Shaping a minibinder against an SCP2 domain

The target, an SCP2 sterol-binding domain-containing protein from Bacillota: MATAEELREALEDFVFRYREEPRLKVMNRDWDRVLHVAPTDLPEGHFTLRVKDGDVFLEDGAPENPDMVLRATSDLLTDLFFGDISPTEPYMKGDLRIEASEEDTMRLDVITLMIWGE

The starting binder, 74 residues long: SEEFLELVEEIRELTRELISRALELGASDEELREAFDLAVDIYRLIDNRSGEPDAEEELQEAIEELREAIEELQ

In silico complex, binder last:
């Protein structure tokens, strides 16, 4: 089980990597969204990733009205946001639950592709 | 339906291939945006048409559009 600080570090790394790819800002500039990062095993480890004007911001705590929810164990979320594993197998196995529209799920997939190439 | 989900999965695979190919080939920002906008349109179709009688035909057409877009990158 990861700690809330370890998960935060993974999310901060993700935000940094997102910002290093300027094409993501262009592609996502009209995609304002609120993403709930929701560990199933870590009550103090809930976070918000806010997409606004193509930028991404990390906030503490669960959002009131998310557009998307990622549900998994804290270990899995940490590994995913560090880019240490691909989301594909956990998603197919049901270990990662993505509660989002198909468009929003595709945008998340493209983001991972552009950051890590997988 | 199972057929609908299979078509959505093929669209996911083709979308990843389209974007990966554009990045690998050094596509311009405009070319990448055009590829991405096609994917957005198709996924909005999926979101709006799930469970409707002729949705599968529209997804098959979307698959052909993705394949043509991939071929045009080469």

The target's site is mostly helical. Met27, Met106, Val110, Leu113 and Met114 offer nonpolar surface, alongside acidic Glu102, Glu103 and Asp109 and basic Arg23 and Arg107. The binder meets it with helices 1 and 2. Every structure and outcome here is computed, not measured. All replacements are in the binder, and each design is built on and compared with the best so far, called the reference.

1. Q: Can you tell me whether Val8→Asn, Arg16→Lys and Tyr43→Met damage the interface? A: Yes, predicted binding suffers. On helix 1, Asn8 gains a hydrogen bond to target Glu102, but Lys16 lacks arginine's links to target Asp109 and Glu118, a plausible cost. Met43, on helix 2, keeps tyrosine's partners.

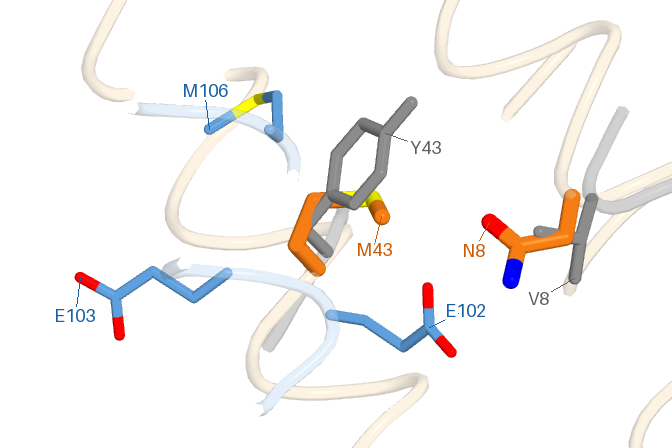
Tyr43→Met and Val8→Asn by target Glu102, Glu103 and Met106, with old side chains gray, new ones orange and target residues blue. Throughout, dashed lines are the polar contacts of just the one model drawn; the description keeps to bonds found in a majority of the models.

2. Q: Do Ile19→Val, Ala27→Leu and Phe36→Val compromise binding relative to the reference? A: Yes, in the prediction they do. Phe36, on helix 2, spans target Met27, Met106, Arg107 and Val110, whereas valine reaches only Met27, probably leaving a gap. Val19 keeps its contacts, and Leu27, in the binder's loop, has no lasting partner.

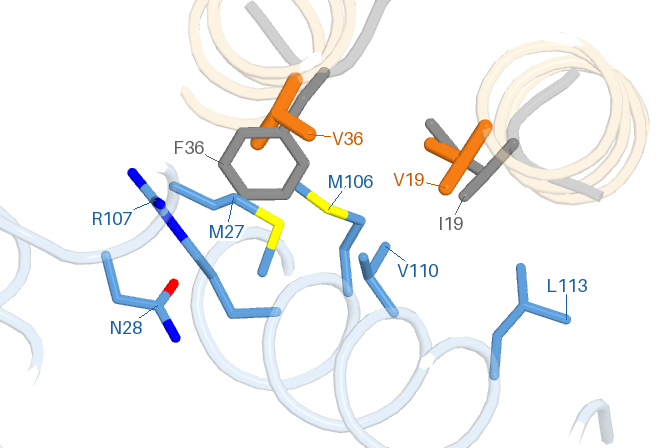
Phe36→Val and Ile19→Val near target Met27, Met106, Val110 and Leu113.

3. Q: What's the binding verdict on Leu32→Glu, Phe36→Tyr and Ala39→Tyr? A: Unfavorable: much weaker predicted binding. The binder sits differently. Glu32 only grazes target Met27, where leucine rested firmly, and Tyr36 loses target Met27 and Met106. Tyr39 hydrogen-bonds to target Asp109, but its bulk may displace helix 2.

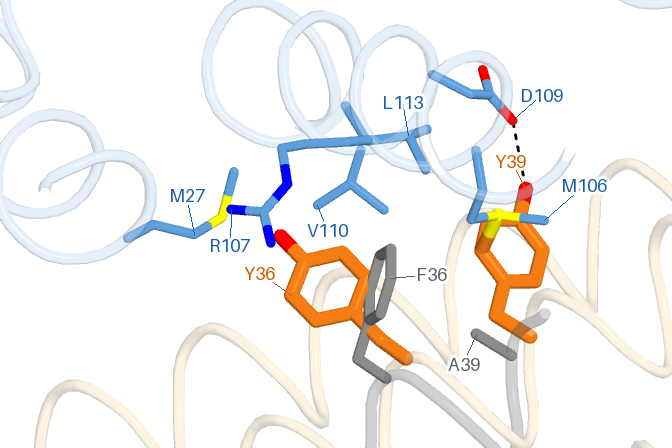
Phe36→Tyr and Ala39→Tyr near target Met106, Asp109 and Val110, with the old binder overlaid on the new pose.

4. Q: How would Asp29→Ile and Leu32→Lys change engagement with the target? A: They are predicted to weaken it greatly. The pose changes, and neither new residue holds a contact. Leu32 lay against target Arg23 and Met27, so lysine may both sacrifice nonpolar contact and repel the arginine.

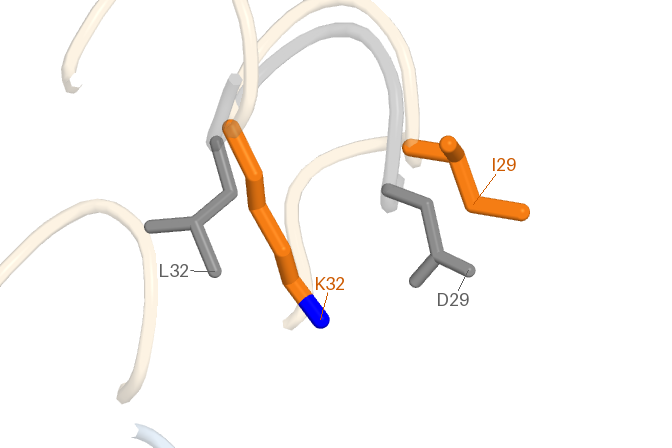
Leu32→Lys and Asp29→Ile, with the old binder overlaid on the new pose and no target residue near enough to draw.

5. Q: Do Ser20→Phe and Val40→Tyr harm the interface? A: Yes, predicted binding suffers badly. The binder cannot be placed reliably. Ser20 skimmed target Leu113, and Val40 skimmed target Glu103, Met106 and Arg107, so there may be too little room for rings.

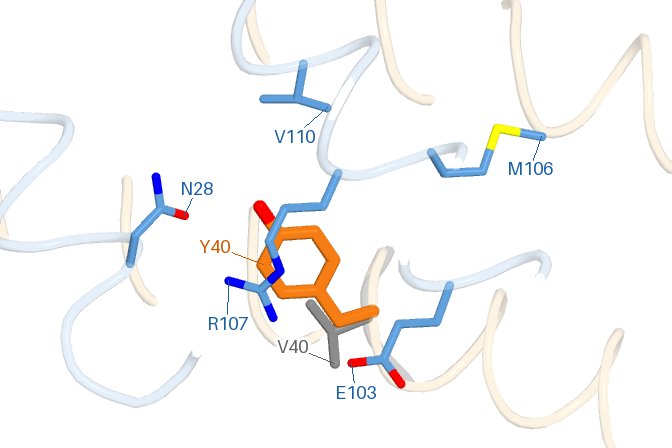
Val40→Tyr near target Glu103, Met106 and Arg107.

6. Q: Do Asp29→Leu and Asp47→Thr set binding back? A: Yes, severely, as modelled. Asp47, on helix 2, hydrogen-bonds to the backbone of target Glu102 and Glu103, an anchor that threonine fails to keep. In the altered pose, Thr47 brushes target Tyr91 and Leu29 meets target Arg29 and Asp30.

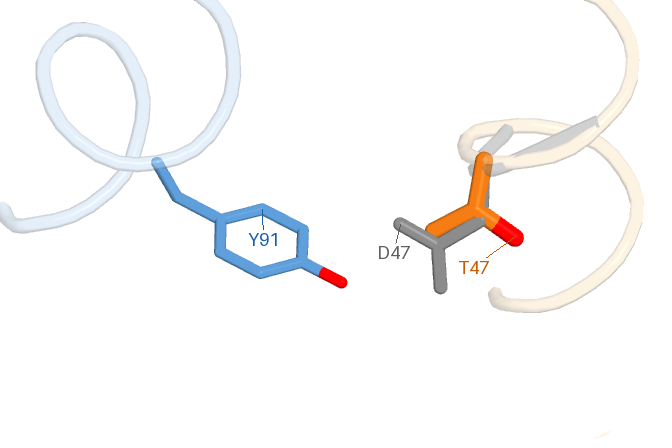
Asp47→Thr near target Tyr91, with the old binder overlaid on the new pose.

7. Q: What's the verdict on Arg16→His and Ser20→Ala? A: Favorable: stronger predicted binding. His16 trades arginine's salt bridge with target Asp109 for a hydrogen bond. Ala20 and binder Leu23 now settle against target Leu113, suggesting a snugger nonpolar fit for helix 1. Both replacements enter the reference.

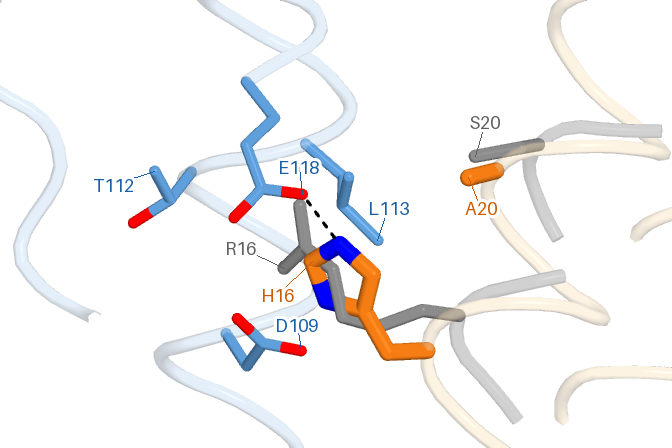
Arg16→His and Ser20→Ala near target Asp109, Leu113 and Glu118.

8. Q: How would Tyr43→Trp and Asp47→Ser affect engagement? A: They are expected to weaken it sharply. Tyr43 covered target Glu102, Glu103 and Met106, but tryptophan keeps only Met106. Ser47 loses the backbone hydrogen bonds and the binder shifts, so either replacement could be responsible.

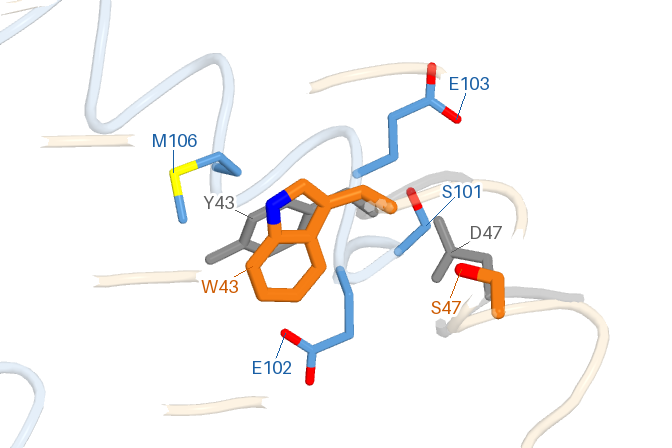
Tyr43→Trp and Asp47→Ser near target Glu102, Glu103 and Met106.

9. Q: Would Thr15→Asp, Leu32→Glu and Arg44→Asn damage the interface? A: Yes, predicted binding suffers greatly. No dependable placement emerges. The design removes Arg44's salt bridge to target Glu103, charges position 32 again, and puts an acid where Thr15 grazed nonpolar target Met106. Any of these might contribute.

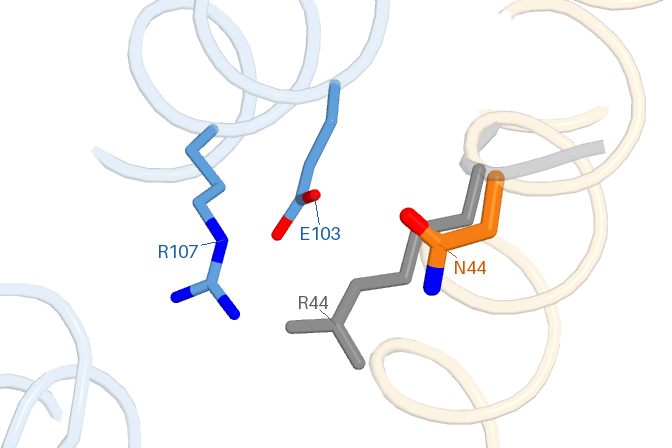
Arg44→Asn near target Glu103 and Arg107, with the variant overlaid on the earlier pose.

10. Q: Do Ala20→Glu, Leu23→Met and Tyr43→Glu compromise binding? A: Yes, heavily, in the prediction. The binder's position becomes uncertain. Plausibly, Glu20 is ill suited to nonpolar target Leu113, and target Glu102 and Glu103 repel Glu43. The effect of changing Leu23, which lay against target Leu113 and Met114, cannot be separated.

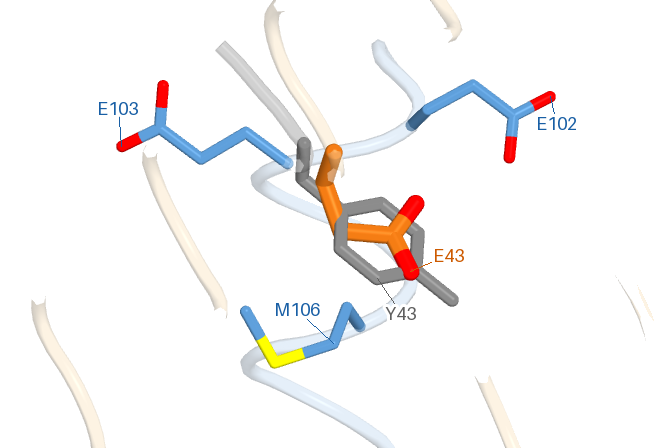
Tyr43→Glu near target Glu102, Glu103 and Met106.

11. Q: What's the binding verdict on Ala27→Val, Arg33→Glu and Tyr43→Met? A: Favorable: binding is computed to strengthen. Arg33 only brushed target Val26, while Glu33 forms a salt bridge with target Arg29. Met43 keeps tyrosine's partners, binder Val40 nestles against target Glu103 and Met106, and Val27 has no steady contact. Met43 also appeared in the weaker design 1, so the new charge pair is an appealing but unproven explanation. All three join the reference.

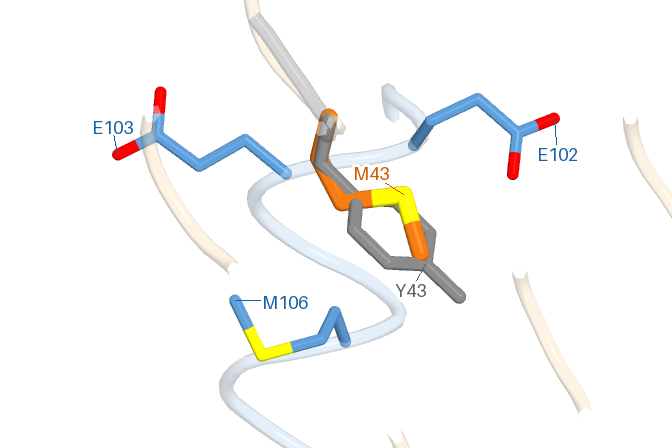
Tyr43→Met near target Glu102, Glu103 and Met106.

12. Q: How would Asp29→Phe and Arg44→Tyr change engagement? A: They weaken it greatly, as modelled. No trustworthy arrangement is found. Asp29 lay against target Arg23 and Arg44 paired with target Glu103, so both rings remove a complementary charge, which may explain the loss.

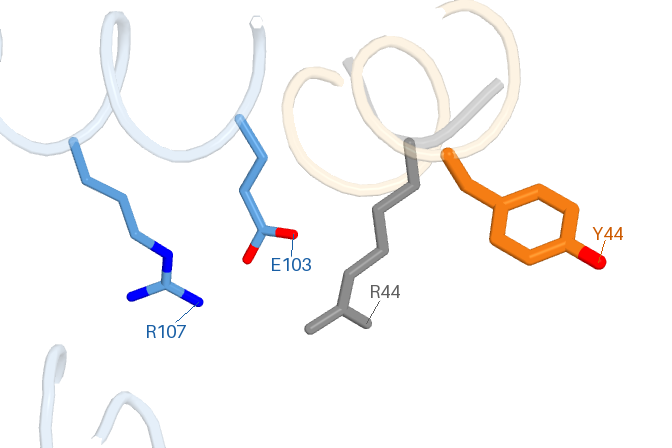
Arg44→Tyr near target Glu103 and Arg107, with the variant overlaid on the earlier pose.

13. Q: Can you tell me whether Ala39→Phe and Arg44→Glu hurt the interface? A: Yes, predicted binding drops steeply. Glu44 loses touch with target Glu103, consistent with repulsion. Phe39 reaches target Arg107 as well as Met106, but binder Phe36 loses Met106, which suggests crowding.

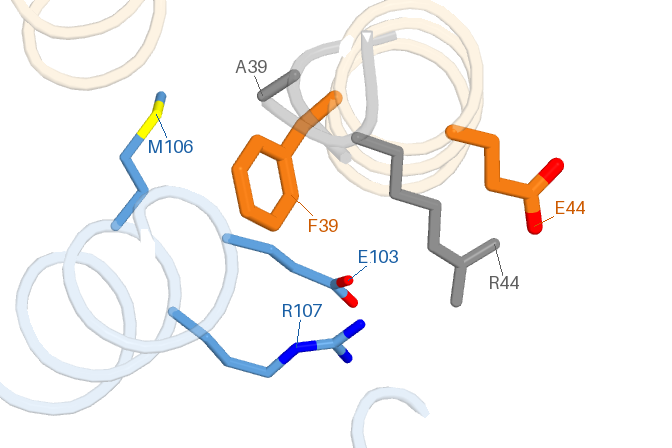
Ala39→Phe and Arg44→Glu near target Glu103, Met106 and Arg107.

14. Q: Do Ile19→Met, Ile46→Ser and Asp47→Phe compromise binding relative to the reference? A: Yes, the predicted loss is large. The binder shifts, Met19 leaves target Val110 and Leu113 for Met114, and Ser46 lets go of target Glu102. Phe47 finds target Tyr91, Thr105 and Met106, but its ring cannot supply aspartate's hydrogen bonds.

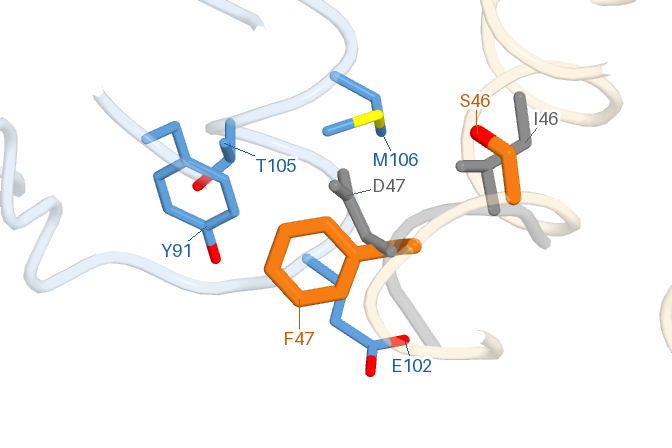
Asp47→Phe and Ile46→Ser near target Tyr91, Glu102 and Met106, with the old binder overlaid on the new pose.

15. Q: What's the verdict on Val8→Tyr and Phe36→Val? A: Unfavorable: weaker predicted binding. Tyr8 gains a hydrogen bond to target Glu102, but Val36 gives up target Met106 and Arg107. As in design 2, valine seems too small for this central position.

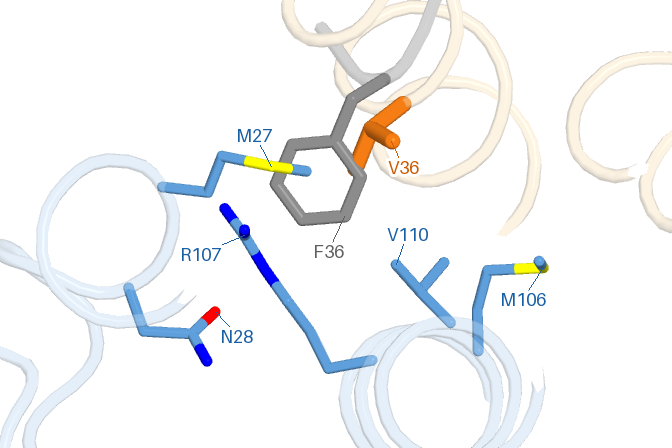
Phe36→Val near target Met27, Met106, Arg107 and Val110.

16. Q: How would Leu23→Val and Arg44→Met alter engagement? A: They are expected to weaken it. The shorter Val23 loses target Leu113 and scarcely reaches Met114. Met44 still lies along target Glu103 but forms no salt bridge. That retained contact may be why the loss is milder than in other designs replacing Arg44.

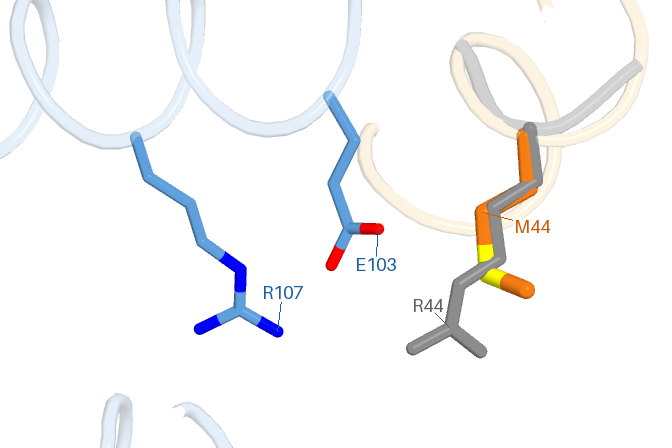
Arg44→Met near target Glu103 and Arg107.

17. Q: Would Arg12→Met, Phe36→Trp and Val40→Ile damage the interface? A: Yes, predicted binding suffers. Trp36 keeps phenylalanine's partners and hydrogen-bonds to target Met27's backbone, while Ile40 adds target Arg107. However, Met12 exchanges the salt bridge with target Glu102 for contact with Thr105 and Met106, and binder Asp29 and Leu32 leave target Arg23. These losses may outweigh the gains.

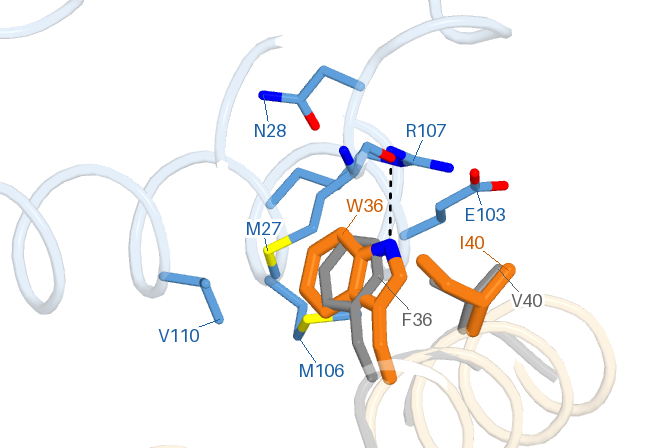
Phe36→Trp and Val40→Ile near target Met27, Met106, Arg107 and Val110.

18. Q: Do Asp29→Val and Asp47→Ile compromise binding? A: Yes, greatly, according to the prediction. Val29 keeps target Arg23 and adds Val26, but Ile47 merely skims target Glu102, and binder Arg44 and Ile46 lose contacts. The missing backbone hydrogen bonds are the likelier cause.

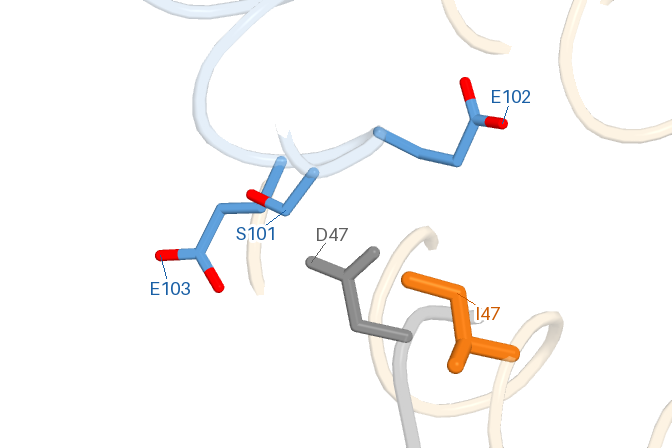
Asp47→Ile near target Ser101, Glu102 and Glu103.

The best overall is design 11, carrying Arg16→His, Ser20→Ala, Ala27→Val, Arg33→Glu and Tyr43→Met. Its interface is confidently modelled, and it is predicted to bind far better than the start.

Its sequence: SEEFLELVEEIRELTHELIARALELGVSDEELEEAFDLAVDIMRLIDNRSGEPDAEEELQEAIEELREAIEELQ

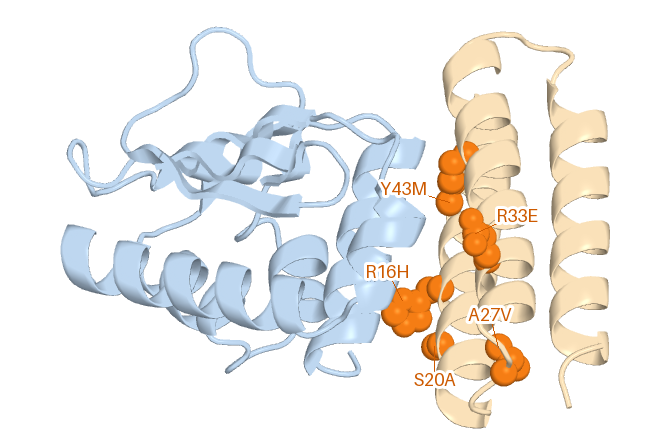
The final complex, with the target pale blue, the binder pale orange and side chains that differ from the start as orange spheres.

What does this target want from a binder? Replacements always came in groups, so each preference is an inference. The predictions favor a nonpolar core: binder Phe36 across target Met27, Met106, Arg107 and Val110, with Ile19, Ala20 and Leu23 around target Leu113. On helix 2, Leu32 meets target Arg23, compact Ala39 and Val40 meet target Met106, and Met43 and Ile46 lie against target Glu102.

Around that core, they favor matched polar partners: binder Arg12 with target Glu102, His16 with Asp109, Glu33 with Arg29, and Arg44 with Glu103. Binder Asp47 appears especially valuable for its backbone hydrogen bonds, despite the nearby acid of target Glu103, since every design replacing it fares far worse. So does every design replacing binder Asp29, though its role is less clear.

The predictions argue against rings at binder positions 20, 39 and 40, charge at 32, acids at 20, 43 and 44, and shorter side chains at 23 and 36.